A helix that displays aliphatic side chains among charged ones poses a double problem for a binder, which must cover the nonpolar surface while leaving the neighbouring charges paired or solvated. The DNA-binding protein YbaB of Schaalia hyovaginalis offers such a site, and the binder here is a nanobody. All structures and binding effects are predictions drawn from modelled interfaces, and none is measured.

Target sequence: MTSEAAMAQIRRIEEQVAQANQRADLMKSFQQRVEELRGTATSQRREVSVQVDSGGRLTDVEFTAGFAKLSTQEMADVFLRTLAAARKDAAATARILAIDTFGEDSPVTEQLLAAYERTMPAAPEETGAPPKNRGPILRREL

Starting nanobody: EVQLVESGGGVVQPGGSLRLSCVASRIILSDYAVAWYRQTPGNQRDWLATILPNGRTLYADSVKGRFTVSRDNAKNTVYLQMNSLRPEDTALYYCRDFDNNYWGQGTLVTVSS

This is the structural model for those sequences.
Amino acid sequence: MTSEAAMAQIRRIEEQVAQANQRADLMKSFQQRVEELRGTATSQRREVSVQVDSGGRLTDVEFTAGFAKLSTQEMADVFLRTLAAARKDAAATARILAIDTFGEDSPVTEQLLAAYERTMPAAPEETGAPPKNRGPILRREL
Amino acid sequence: EVQLVESGGGVVQPGGSLRLSCVASRIILSDYAVAWYRQTPGNQRDWLATILPNGRTLYADSVKGRFTVSRDNAKNTVYLQMNSLRPEDTALYYCRDFDNNYWGQGTLVTVSS
């Protein structure tokens, strides 16, 4: 092996290490932004507002006087729709963060979003869980 | 058929301002994440800004502080306000329905003396 060939190989390895470090820094930045991510939604008539974390876990709920005017079935329906919308907001935010971090057409972006979507619909953690005013009979005539 | 139509492009001097509009037919834009992109010849489209259904906005670092995305629900229109424009902002600007992956045809912005 010539001295020139050895030095060229060392430079290639150094370039590969630098590229790997850059990718690791971008991944760490993305993971931190996703951990801080919150999805939010408010119902059309502002009866309820919902906040979820990056895993779709409920972290806050706010009800208004308008919510108290709904029937119990309407309360359940508007809450579940608003929760679904908050989860959709979290997912859209995560997609945008990946695009901002890695680029629109990056294979890394596609792989991260596919992995995130597989785990996002998991049952949300019960932090700020819906009130126990909802049961199987809420959707049926008694 | 869903259609997104951008407008408001034109020629502007460096340091100037321009407001782009994106109007949709057959969908309510406030139900979806709507994004602005731009493209220069020979390059991929670059994401610039997004407004989410809840009204939250996100921006690429390259345009933070200069560009503002907003929405007028009564007009079913999303705007991109562009301030402090520079020659490198010259591009074809697109709006995109992020959720359904619809794109407009684009509006040309030229920044030159």

Residues are numbered sequentially along each chain. At the start, the binder's Trp47, Thr50, Leu58 and Phe98 gather around the target's helical Ile96. To one side, binder Asn54 and Arg56 engage target Asp89, and to the other, binder Tyr37 and Arg96 engage target Glu104.

The F98W variant, modelled in complex with the target, is seemingly a much weaker binder. In CDR3, Phe98 lies against target Arg95, Ile96 and Ile99 and makes a backbone hydrogen bond to Arg95. With tryptophan the binder cannot be placed reliably, perhaps because the indole is too large for this space.

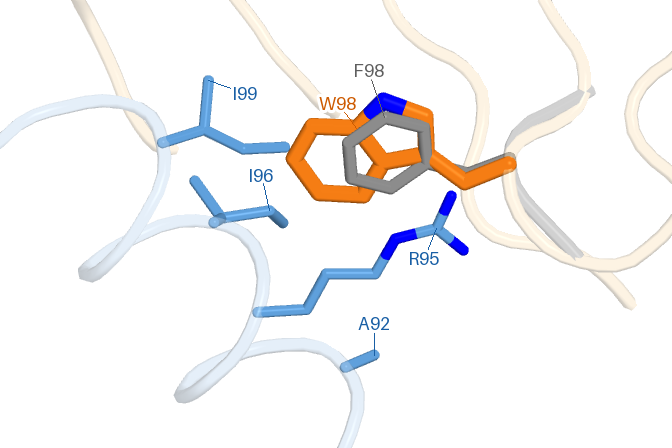
F98W laid onto the earlier pose, with the old side chain gray, the new one orange and target Ala92, Arg95, Ile96 and Ile99 blue. In every panel, a dashed line is a polar contact in that particular model; the text goes by what most predictions agree on, which may be fewer bonds.

Modelling suggests that, upon Y59H, the binder loses affinity. Tyr59 in CDR2 has no persistent contact with the target, yet histidine leaves the binding mode uncertain. The contacts do not explain this result.

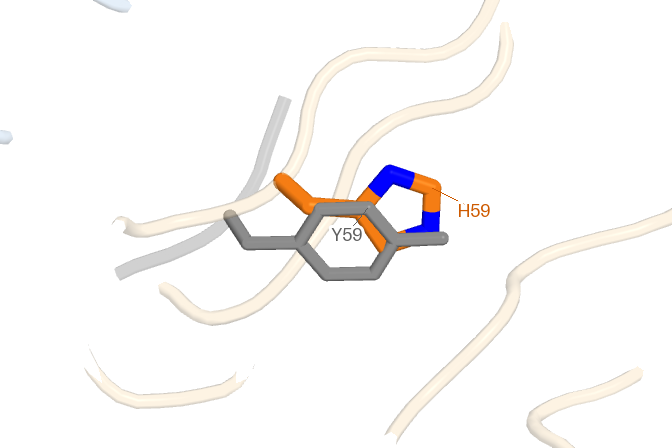
Y59H, with no target residue near enough to be drawn.

For F98L, the computation gives tighter binding. Leucine keeps the backbone hydrogen bond to target Arg95 but gives up the ring's packing, so added contact is not the explanation. A smaller aliphatic group may simply sit more easily against the helix. This variant becomes the running best.

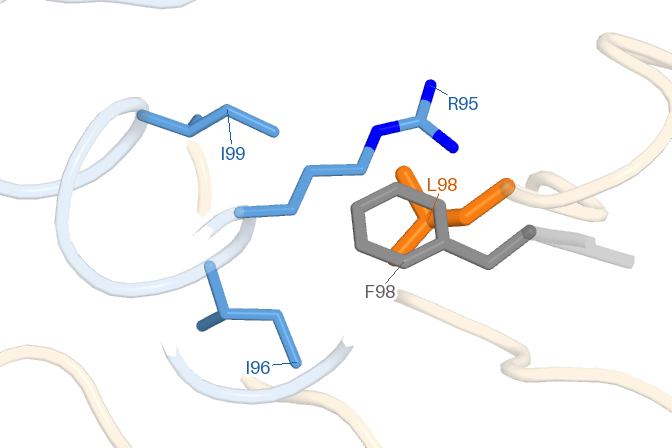
F98L beside target Arg95, Ile96 and Ile99.

With L58Y, the model reports severely impaired binding. Leu58 in CDR2 rests on target Ile96, whereas the tyrosine variant finds no dependable pose. A long, rigid phenol probably fits poorly where leucine meets the helix.

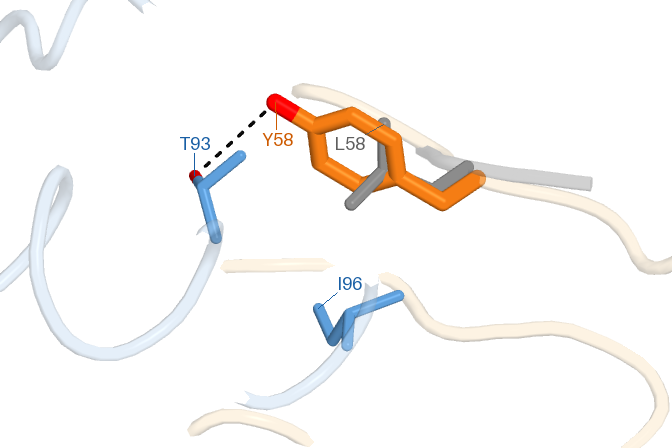
L58Y beside target Thr93 and Ile96.

The L58I variant is, in the model, a weaker binder. Isoleucine still contacts target Ile96, so the cause is not evident. Since the two side chains are isomers, the position may be sensitive to where the chain branches.

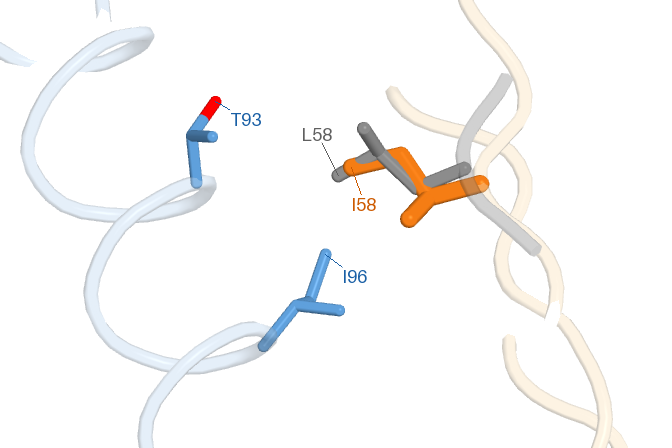
L58I beside target Thr93 and Ile96.

Modelling suggests that, upon L52I and L98A together, the binder loses much of its affinity. Leu52 in CDR2 touches target Ile96 and Leu98 bonds through its backbone to target Arg95, but the new complex is poorly defined. Altered branching or lost nonpolar bulk could each be responsible.

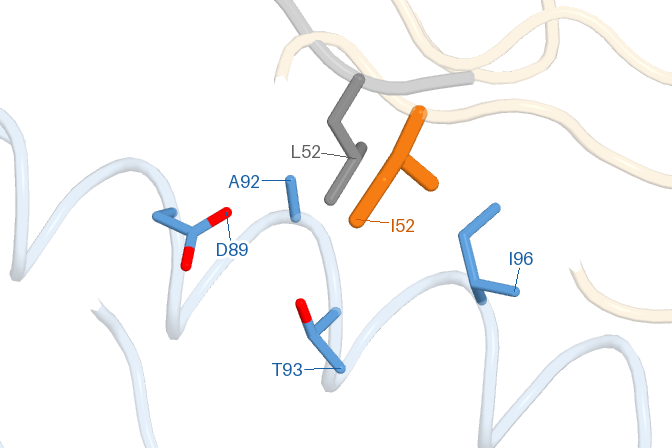
L52I beside target Asp89, Ala92, Thr93 and Ile96.

Computed binding for R56M is far weaker. Arg56 in CDR2 forms a salt bridge with target Asp89 and a hydrogen bond to target Thr93. Methionine is long and flexible but offers neither charge nor a donor, which plausibly explains why no reliable pose emerges.

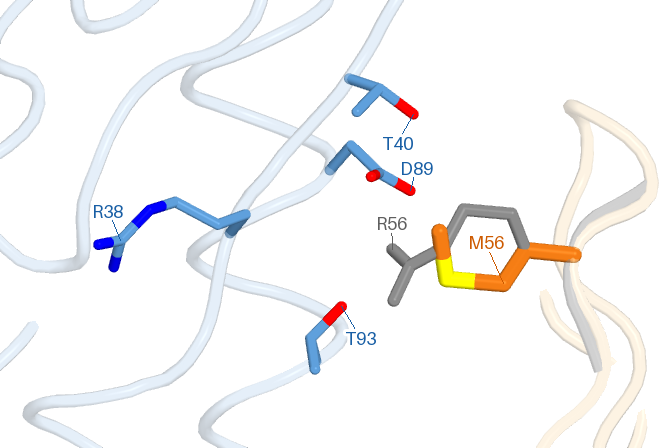
R56M laid onto the earlier pose, near target Arg38, Thr40, Asp89 and Thr93.

For L98R, the model returns greatly impaired binding. The pose in which Leu98 bonds to target Arg95 is no longer assured. The change brings a positive charge close to that arginine and to nonpolar isoleucines, probably an unfavorable setting on both counts.

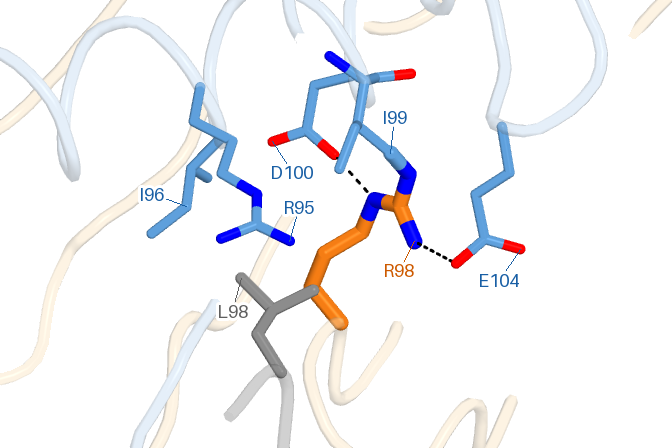
L98R near target Arg95, Ile96, Ile99, Asp100 and Glu104.

The variant carrying L52F and P53V appears, as modelled, to be a stronger binder. Where Leu52 meets target Ile96, phenylalanine spreads over Ala92 and Thr93 as well, while binder position 53 makes no lasting contact as either proline or valine. Binder Asn54 also gains a hydrogen bond to target Thr40, and Leu98 now reaches target Ile96. Broader coverage of the helix is a plausible cause, but removing proline may also let CDR2 adjust. Both changes pass into the running best.

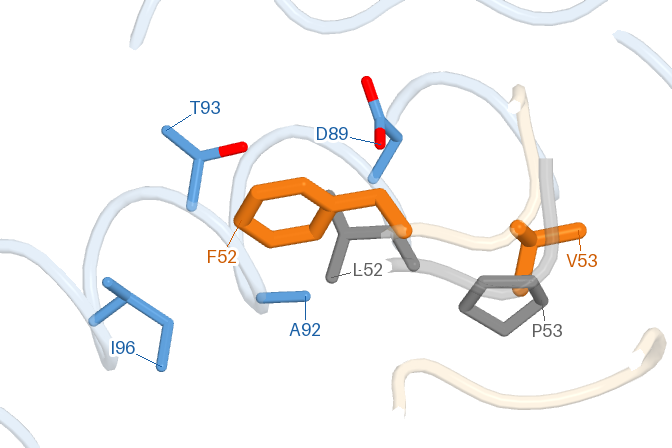
L52F and P53V near target Asp89, Ala92, Thr93 and Ile96.

Upon L58Y with R96K, the binder is predicted to lose affinity sharply. Leu58 covers target Ile96, and Arg96 in CDR3 pairs with target Glu104 despite lying near target Arg95. The variant has no trustworthy pose. Tyrosine alone is already very costly in an earlier background, so little can be concluded about lysine, which preserves the charge.

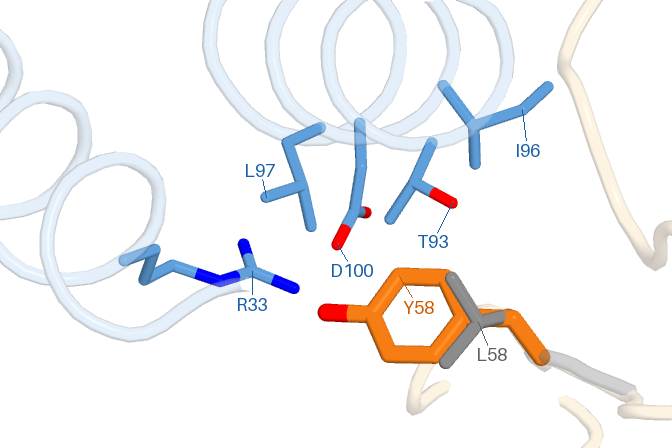
L58Y laid onto the earlier pose, near target Thr93, Ile96, Leu97 and Asp100.

The computation for T50W with L98M gives much weaker binding. Thr50 in CDR2 and Leu98 both lie against target Ile96, and their replacements leave the complex unresolved. Tryptophan may crowd a space that suits threonine, although methionine could also contribute.

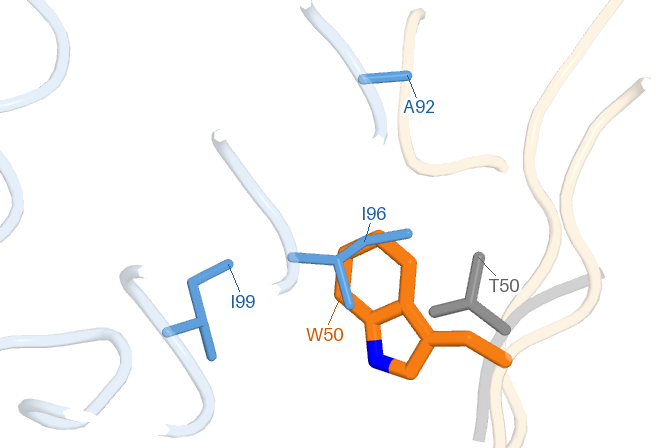
T50W beside target Ala92, Ile96 and Ile99.

For A33V, the model reports improved binding. Ala33 in CDR1 makes no regular contact, whereas valine just grazes target Ala92. Its extra methyl groups may fill a small nonpolar gap, though so light a contact is only a tentative explanation. Val33 is carried forward in the running best.

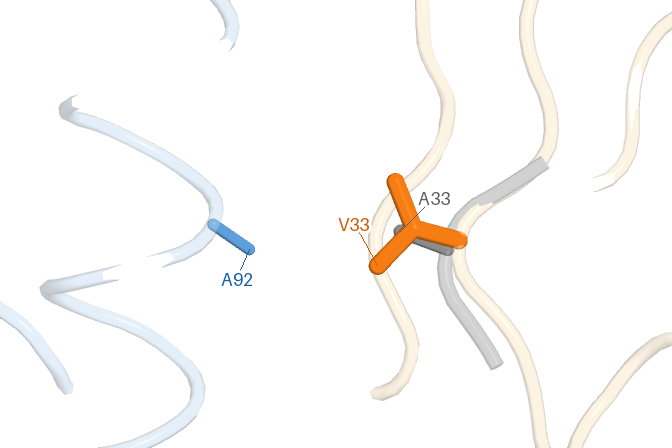
A33V beside target Ala92.

The L98I variant, modelled with the target, seems no different as a binder. Isoleucine lies against target Arg95 and Ile96 as leucine does, although the backbone hydrogen bond to Arg95 disappears. Aliphatic fit may therefore matter more than that bond. The running best keeps leucine.

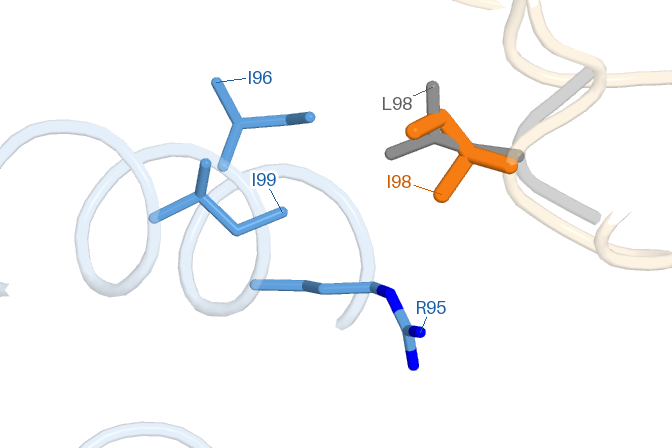
L98I beside target Arg95, Ile96 and Ile99.

Modelling suggests that, upon F52Y and N54Y, the binder loses a great deal of affinity. Phe52 covers target Ala92, Thr93 and Ile96, and Asn54 hydrogen-bonds to target Thr40 and Asp89. With both tyrosines the placement becomes doubtful. The first could bury a hydroxyl and the second replaces a compact amide with a ring, but their effects cannot be separated.

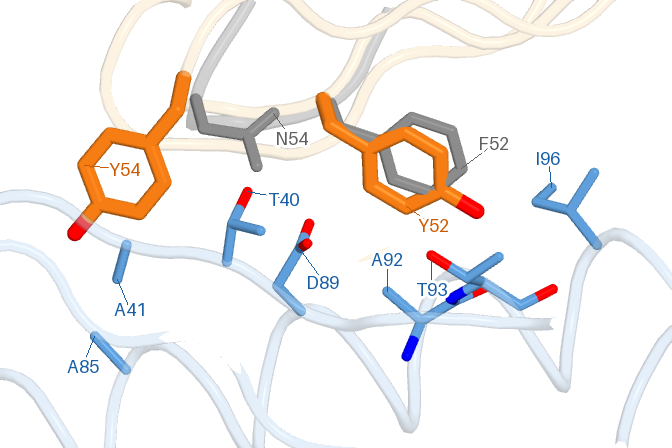
F52Y and N54Y laid onto the earlier pose, near target Thr40, Asp89, Ala92, Thr93 and Ile96.

Computed binding for V33Y is much weaker. Tyrosine presses on target Ala92, which valine only brushes, but binder Leu98 loses its packing against target Arg95. The ring may overfill the gap and disturb the fit nearby.

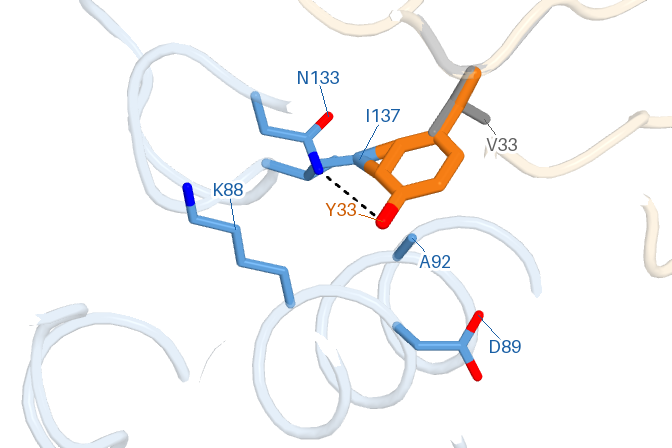
V33Y with the old binder laid onto the new pose, near target Lys88, Asp89 and Ala92.

With L58V and R96E, the model gives severely impaired binding. Valine scarcely reaches target Ile96, which leucine covers. Glutamate removes the like-charge pairing with target Arg95 but turns the salt bridge to target Glu104 into a repulsion. The binder shifts and its Arg45 pairs with target Asp105, apparently without compensating. Either change could contribute to the loss.

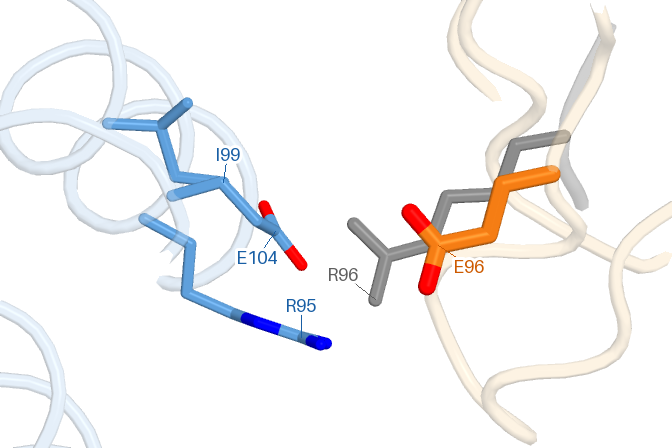
R96E near target Arg95, Ile99 and Glu104.

The best design overall carries A33V, L52F, P53V and F98L. Its interface is modelled with confidence, and it is predicted to bind far better than the starting nanobody.

Final nanobody: EVQLVESGGGVVQPGGSLRLSCVASRIILSDYVVAWYRQTPGNQRDWLATIFVNGRTLYADSVKGRFTVSRDNAKNTVYLQMNSLRPEDTALYYCRDLDNNYWGQGTLVTVSS

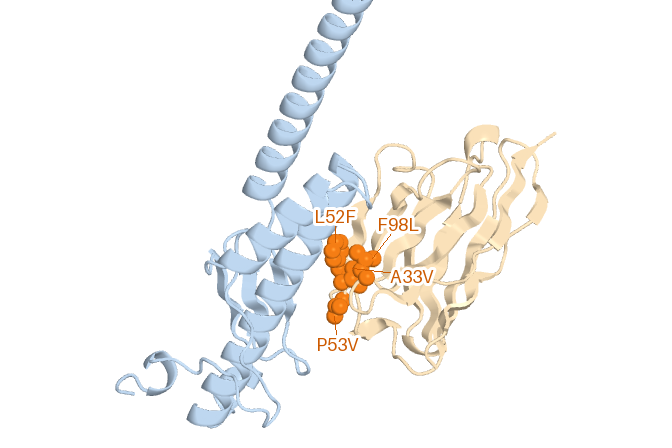
The final complex, with the target pale blue, the binder pale orange and the side chains that differ from the start as orange spheres.

The predictions favor a closely fitted cover over the target's Ile96 and its helical neighbours, supplied by the binder's Trp47, Thr50, Phe52, Leu58 and Leu98. Binder position 98 does best with leucine or isoleucine, position 58 with leucine, and position 33 with valine. Phenylalanine at 52 is favored in company with valine at 53, the only context tested.

Around this core, the predictions favor keeping the binder's polar partners: Arg56 for target Asp89 and Thr93, Asn54 for target Thr40 and Asp89, and Tyr37 and Arg96 for target Glu104. Of these, only Arg56 is tested alone. They argue against tyrosine at binder positions 33 and 58, tryptophan or arginine at 98, loss of the arginine at 56, and histidine in place of Tyr59, even though that residue makes no steady contact.